User: How does a small helical binder hold on to a surface where exposed hydrophobic side chains lie among charges and open backbone groups? The target is the damage-inducible protein DinB from Mucilaginibacter, and the design is a 92-residue minibinder.

Target sequence: MKAYFIKLFDYNKFATQQILTAMADKDTPAVTIKLMTHLLTTELVWLERCSLATPTMTTPWPEPLSIDQCKQLVSPRHQAWTSFIDELSEADFDKVIPYHSFAGDYYENQLNEIITHVINHGTHTRAQIGQQLKFAGAQTLPITDYSYYLRLLNS

Starting binder: GDDDDGGSDAGETPEQKLARLLKMLKDAFDFFFRNLPKALEDYLKKYAELIASGASGAALDAALASYKKDVRMAFTHLYNQSTQILAAIAAV

Predicted starting complex, target first:
């Protein structure tokens, strides 16, 4: 399970870098920067929950970062997640992680399901960014399909 | 996920905030008291399986080490959660 999830985070980094490159155009809508900031914030929040670390965020929607700040966070966030996963045993993936939402509601999820959620949330949020870029007049979008990423690895 | 319900405590009275924090503290203790016995049950099941299979002393040692890690993490989680919540209660 470890190697598969590390591969998914390698994909997540690739896809995020592709979207950030598309966002670097001079007329990027502010909403795309807000969504990218949210994506990177959510990656941090979930890692803190899984690591039993002290929360550093009070909202999943902080003040937007700059595009350059978002770019600088991608690799450290990827490294933090892959280092965390690399230290897990196979039994750890089935363990329950307790957390409270920002509203204070109590939840429990298995670690493997939380990791799946982080990857899925990244894809969901990148699709929202892509749609906003399209609405703003982007003629083409980067290909961020997981199957496309797999084809690149095999070429 | 991304909505984490974006909850706001704006407009929350001090009594409402205290009630919420006390519930969060109770939730942390409730999880601890479920999680710690489960760790022991999982270890004892693994130990019995290893004995029945004639497993090596190294396999038995690894199972015990895994149990010790689970216990340490359970106490660490409770300590971190309860101290953070108690600090928040003191600030109300």

Advisor: It has to cover the nonpolar patches while offering partners to the polar groups it takes out of water. This binder brings two helices and an acidic N-terminal loop to the job. Every structure and outcome here comes from computation rather than measurement. Each variant is compared with the reference, meaning the best design so far.

User: So if I introduce p.Asp5Tyr, does binding go down?

Advisor: No, it is predicted to hold steady. Binder Asp5, in the N-terminal loop, has no lasting target contact, and tyrosine only grazes target Trp61. Nearby, binder Asp2 gains a hydrogen bond to target Tyr107, and binder Asp3 engages target Arg49 and Phe102, without net benefit. The starting design remains the reference.

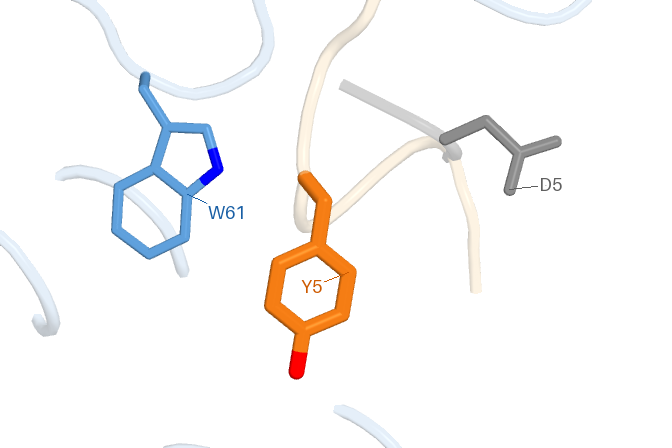
The p.Asp5Tyr swap near target Trp61, with the old binder laid onto the new pose, the old side chain gray, the new one orange and target residues blue. Throughout, dashed lines are the polar contacts of just the one model drawn; some don't hold up in repeat predictions, and the text doesn't count them.

User: Does the p.His77Tyr variant represent an improvement in binding?

Advisor: Yes, a predicted improvement. On binder helix 2, both rings rest against target Leu52 and Pro98. The larger tyrosine may cover this nonpolar patch better. Elsewhere, binder Met24 gains contact with target Gly104, and binder Asp70 is no longer close to the like-charged target Asp92. This variant becomes the reference.

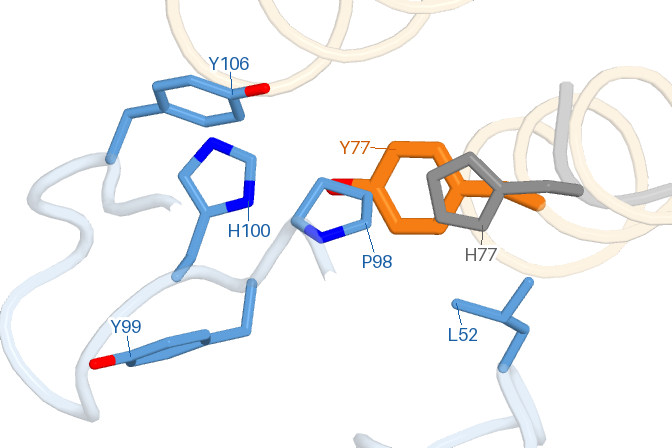
The p.His77Tyr swap with target Leu52, Pro98, Tyr99, His100 and Tyr106.

User: What's p.Asp9Thr likely to do to binding?

Advisor: Likely enhance it, according to the prediction. Aspartate at this binder loop position has no regular partner, whereas threonine settles against target Ala103. An uncharged side chain with a methyl group plausibly suits that small nonpolar neighbor better than a carboxylate, which prefers water. Binder Asp3 loses contact with target His121, but the swap is carried forward.

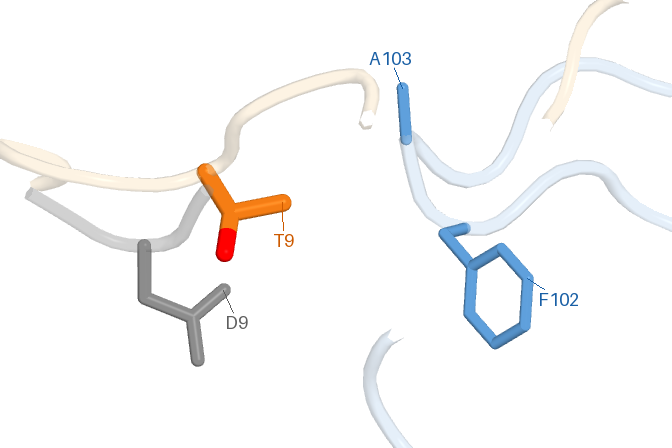
The p.Asp9Thr swap beside target Phe102 and Ala103.

User: What is the expected affinity change for p.Met73Trp?

Advisor: None to speak of is expected. Met73 on binder helix 2 lies against target Leu52. Tryptophan keeps that contact and also reaches target Lys95 and Ile97. Perhaps covering the leucine is the useful part, and methionine already does that. The reference keeps Met73.

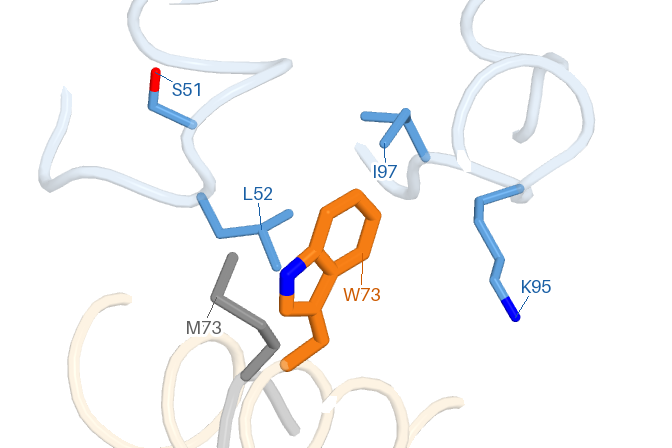
The p.Met73Trp swap among target Ser51, Leu52, Lys95 and Ile97.

User: Is the p.Arg20Ala variant a poorer binder than the reference?

Advisor: Yes, it is modelled as a poorer binder. Arg20 on binder helix 1 reaches target Gly104, and alanine falls short. Binder Thr9 and Met24 also lose their contacts with target Ala103 and Gly104, suggesting that the long side chain helps seat the binder along this loop. On the other binder helix, Gln81 gains a hydrogen bond to target His100, while Gln84 loses one to the backbone of target Pro55. Arg20 stays.

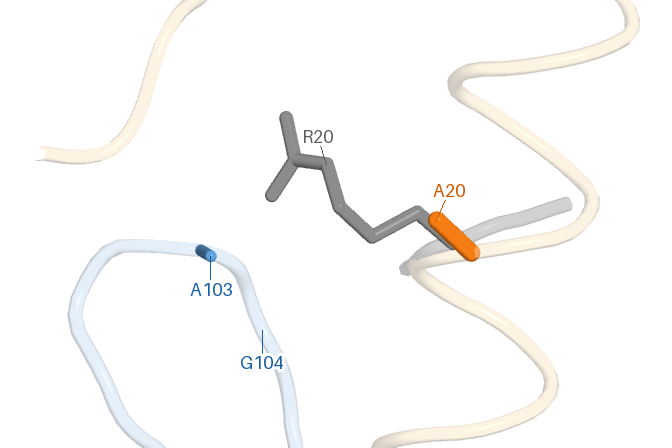
The p.Arg20Ala swap next to target Ala103 and Gly104.

User: Does the binder bind the target better with p.Thr9Leu and p.Asp27Trp together?

Advisor: No, far worse in the prediction. In the reference, binder Thr9 meets target Ala103, while Asp27 on binder helix 1 hydrogen-bonds to target His100 and leans on target Tyr106. The variant cannot be placed reliably on the target, so there are no new contacts to interpret. Tryptophan might crowd a snug polar site, but the effects of the two swaps cannot be separated. Neither is kept.

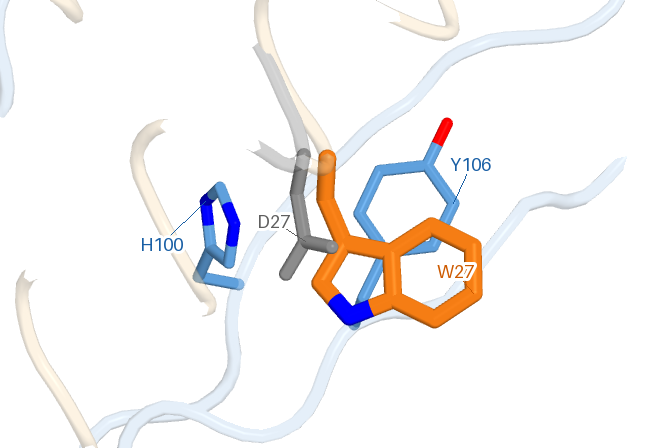
The p.Asp27Trp swap with target His100 and Tyr106.

User: So if I introduce p.Asp27Gln, does binding go down?

Advisor: No, computed binding holds steady. Glutamine preserves both the hydrogen bond to target His100 and the contact with target Tyr106, although binder Arg34 loses its hydrogen bond to that tyrosine. The negative charge therefore seems dispensable when a neutral polar group can do the same job. The reference retains Asp27.

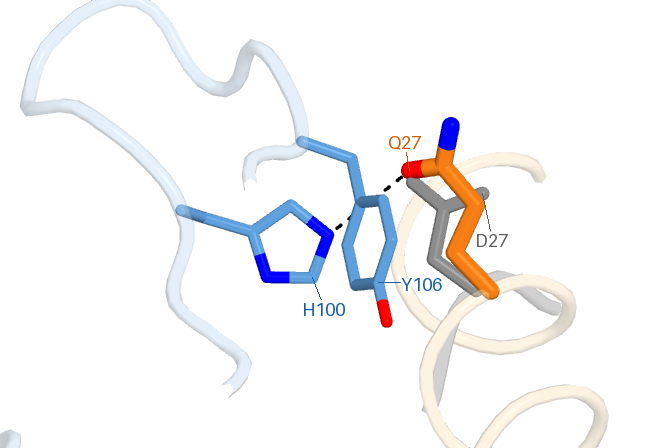
The p.Asp27Gln swap with target His100 and Tyr106.

User: Does the p.Ser66Gln variant improve binding to the target?

Advisor: Yes, an improvement is predicted. Ser66 on binder helix 2 only brushes target Lys95. Glutamine hydrogen-bonds to target Ser89 and Asp92 and fits against target Ala91, probably because its longer side chain carries a donor and an acceptor to groups that serine cannot reach. Binder Asp42 also gains a salt bridge with target Lys95, though binder Asp70 is again near target Asp92. This is the new reference.

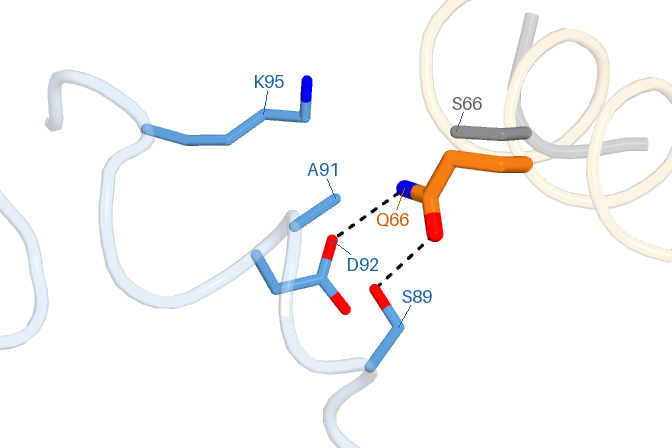
The p.Ser66Gln swap among target Ser89, Ala91, Asp92 and Lys95.

User: What are p.Asp3Glu and p.Asn80Leu together likely to do?

Advisor: Likely nothing, going by the modelled binding. In the binder loop, position 3 trades faint contacts with target His38, Pro60 and His121 for faint ones with target Trp46, Pro60 and Trp61. On binder helix 2, Asn80 hydrogen-bonds to the backbone of target Leu52, and leucine replaces that bond with nonpolar contact to the same residue. The swaps could each be neutral or could cancel out. Neither is carried forward.

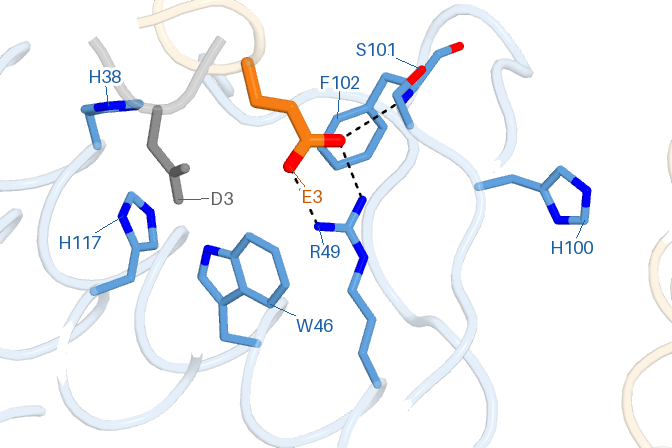
The p.Asp3Glu swap with target residues including His38, Trp46, Arg49 and Phe102.

User: What is the expected affinity change for p.Gly1Asp?

Advisor: Essentially none is expected. The binder's first residue makes no persistent target contact as either glycine or aspartate, so the added charge presumably stays in water. Binder Asp5 loses contact with target Ser101 at no evident cost. The reference is unchanged.

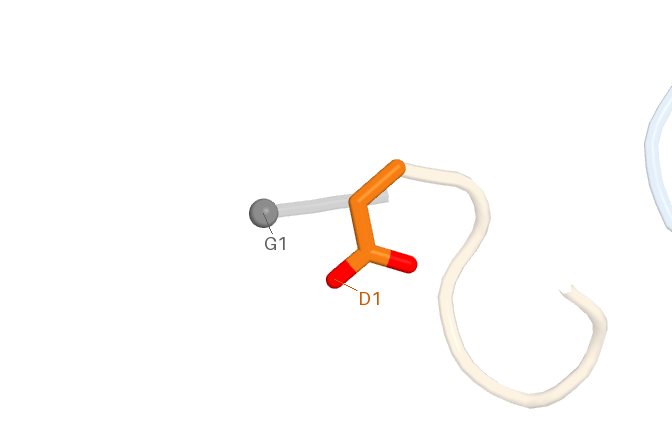
The p.Gly1Asp swap, with the old binder laid onto the new pose and no target residue close enough to draw.

User: Is the p.Lys69Met variant a poorer binder than the reference?

Advisor: Yes, it is predicted to be a far poorer one. Lys69 on binder helix 2 forms a salt bridge with target Asp92 and a hydrogen bond to the backbone of target Glu87. Methionine has similar length but neither charge nor donor, and it finds no stable partner. The bridge from binder Asp42 to target Lys95 also disappears. Lysine's ammonium group appears to anchor this end of the interface, and it stays.

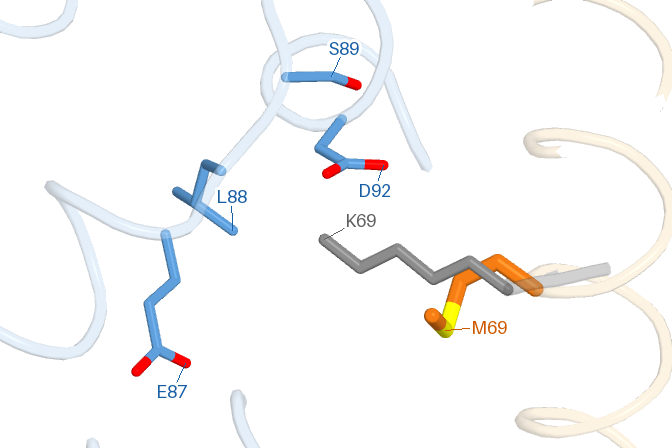
The p.Lys69Met swap beside target Glu87, Leu88, Ser89 and Asp92.

User: Does the binder bind better with p.Asp4Arg?

Advisor: No, about the same in the prediction. Asp4 in the binder loop only skims target Pro60, and arginine has no consistent contact. Neighboring binder Asp5 lets go of target Ser101 and Phe102. Tolerance of a full charge reversal suggests that this position contributes little. The reference keeps Asp4.

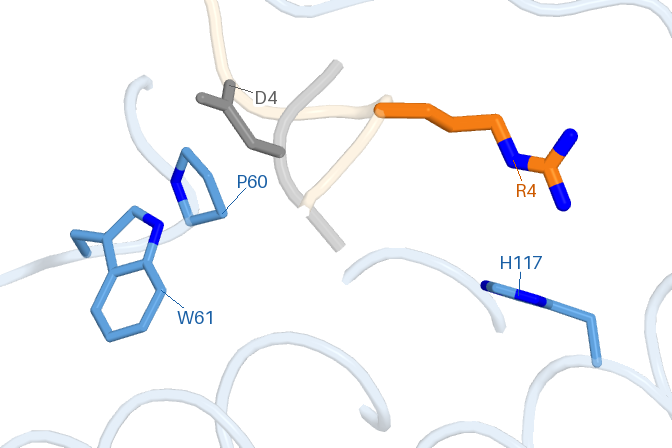
The p.Asp4Arg swap with target Pro60, Trp61 and His117.

User: So if I introduce p.Ala28Val and p.Gln84Ser, does binding go down?

Advisor: No, predicted binding goes up. On binder helix 1, Ala28 has no regular contact, while valine just reaches target His100. On binder helix 2, Gln84 sits against target Thr54 and Pro55, which serine touches only lightly. Meanwhile, binder Asn80 gains contact with target Ala53, and binder Gln81 hydrogen-bonds to that residue's backbone. A smaller side chain may let the helix settle closer, but neither swap is tried alone, so the credit belongs to the pair. Both enter the reference.

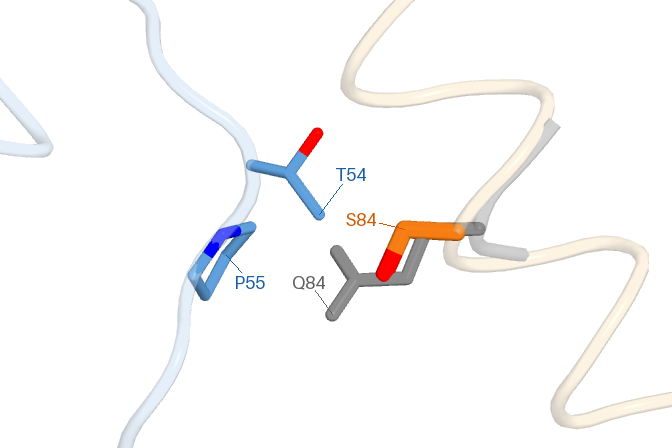
The p.Gln84Ser swap next to target Thr54 and Pro55.

User: Does the variant with p.Asp2Met and p.Ser8Gln represent an improvement?

Advisor: No; computed binding is neither better nor worse. Both swaps lie in the binder loop. Methionine finds target Trp46 where aspartate has no steady partner, and glutamine gives up serine's slight contact with target Ala103. A new hydrophobic contact on a flexible tail may not repay the cost of holding that tail still. Neither swap is adopted.

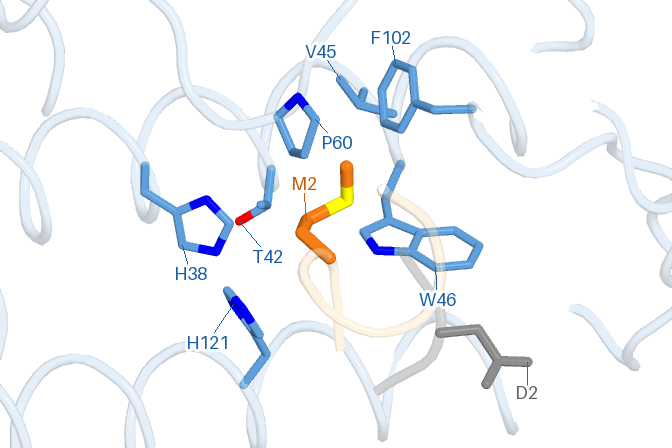
The p.Asp2Met swap, with the old binder laid onto the new pose, near target residues including His38, Trp46, Pro60 and Phe102.

User: What's p.Gly6Asp likely to do to binding?

Advisor: Likely nothing, the prediction says. Neither residue engages the target in a lasting way from this binder loop position, so the carboxylate has no apparent role. Gly6 remains.

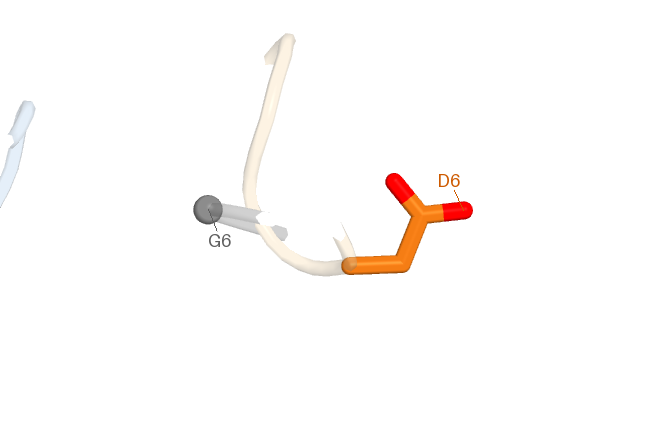
The p.Gly6Asp swap, with the old binder laid onto the new pose and no target residue within drawing range.

User: Which design ranks best overall?

Advisor: The one carrying p.Asp9Thr, p.Ala28Val, p.Ser66Gln, p.His77Tyr and p.Gln84Ser. It is predicted to bind far better than the start, and its interface is modelled with confidence.

Final binder: GDDDDGGSTAGETPEQKLARLLKMLKDVFDFFFRNLPKALEDYLKKYAELIASGASGAALDAALAQYKKDVRMAFTYLYNQSTSILAAIAAV

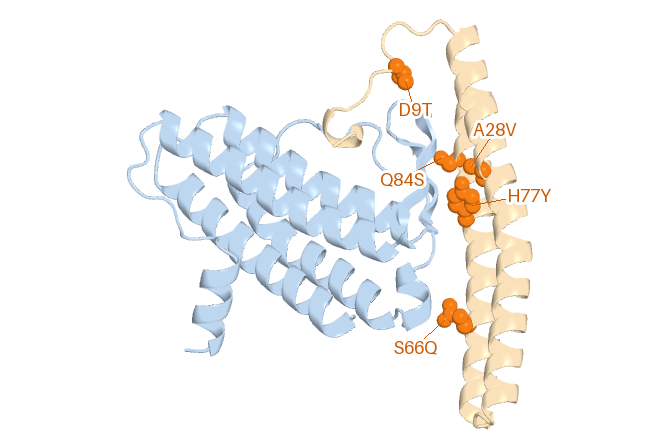
The whole final complex, with the target pale blue, the binder pale orange and side chains that differ from the start as orange spheres.

User: What does this target want from a binder?

Advisor: The predictions favor a nonpolar center flanked by well-placed polar groups. At the center, binder Tyr77 and Met73 cover target Leu52, and binder Tyr77 and Phe31 cover target Pro98. Around target Asp92, they favor a positive charge at binder position 69 and a long hydrogen-bonding side chain at 66, with binder Asp42 and Asp70 pairing with target Lys95. Further along helix 2, binder Asn80 and Gln81 bond to the target backbone at Leu52 and Ala53, and a small Ser84 is favored in combination with Val28 on helix 1.

Along the target stretch from His100 to Glu108, the favored binder has a long Arg20, a nonpolar Met24, a hydrogen-bonding aspartate or glutamine at 27, Arg34 for a salt bridge, and a small, uncharged Thr9. Several of these roles, including those of binder Met24, Phe31 and Arg34, rest on modelled contacts alone.

The predictions argue against removing the charge of binder Lys69, trimming Arg20 to alanine, or combining leucine at 9 with tryptophan at 27. Extra bulk at 73 and the swaps tried in the binder's first six residues bring no predicted gain, even when they add contacts.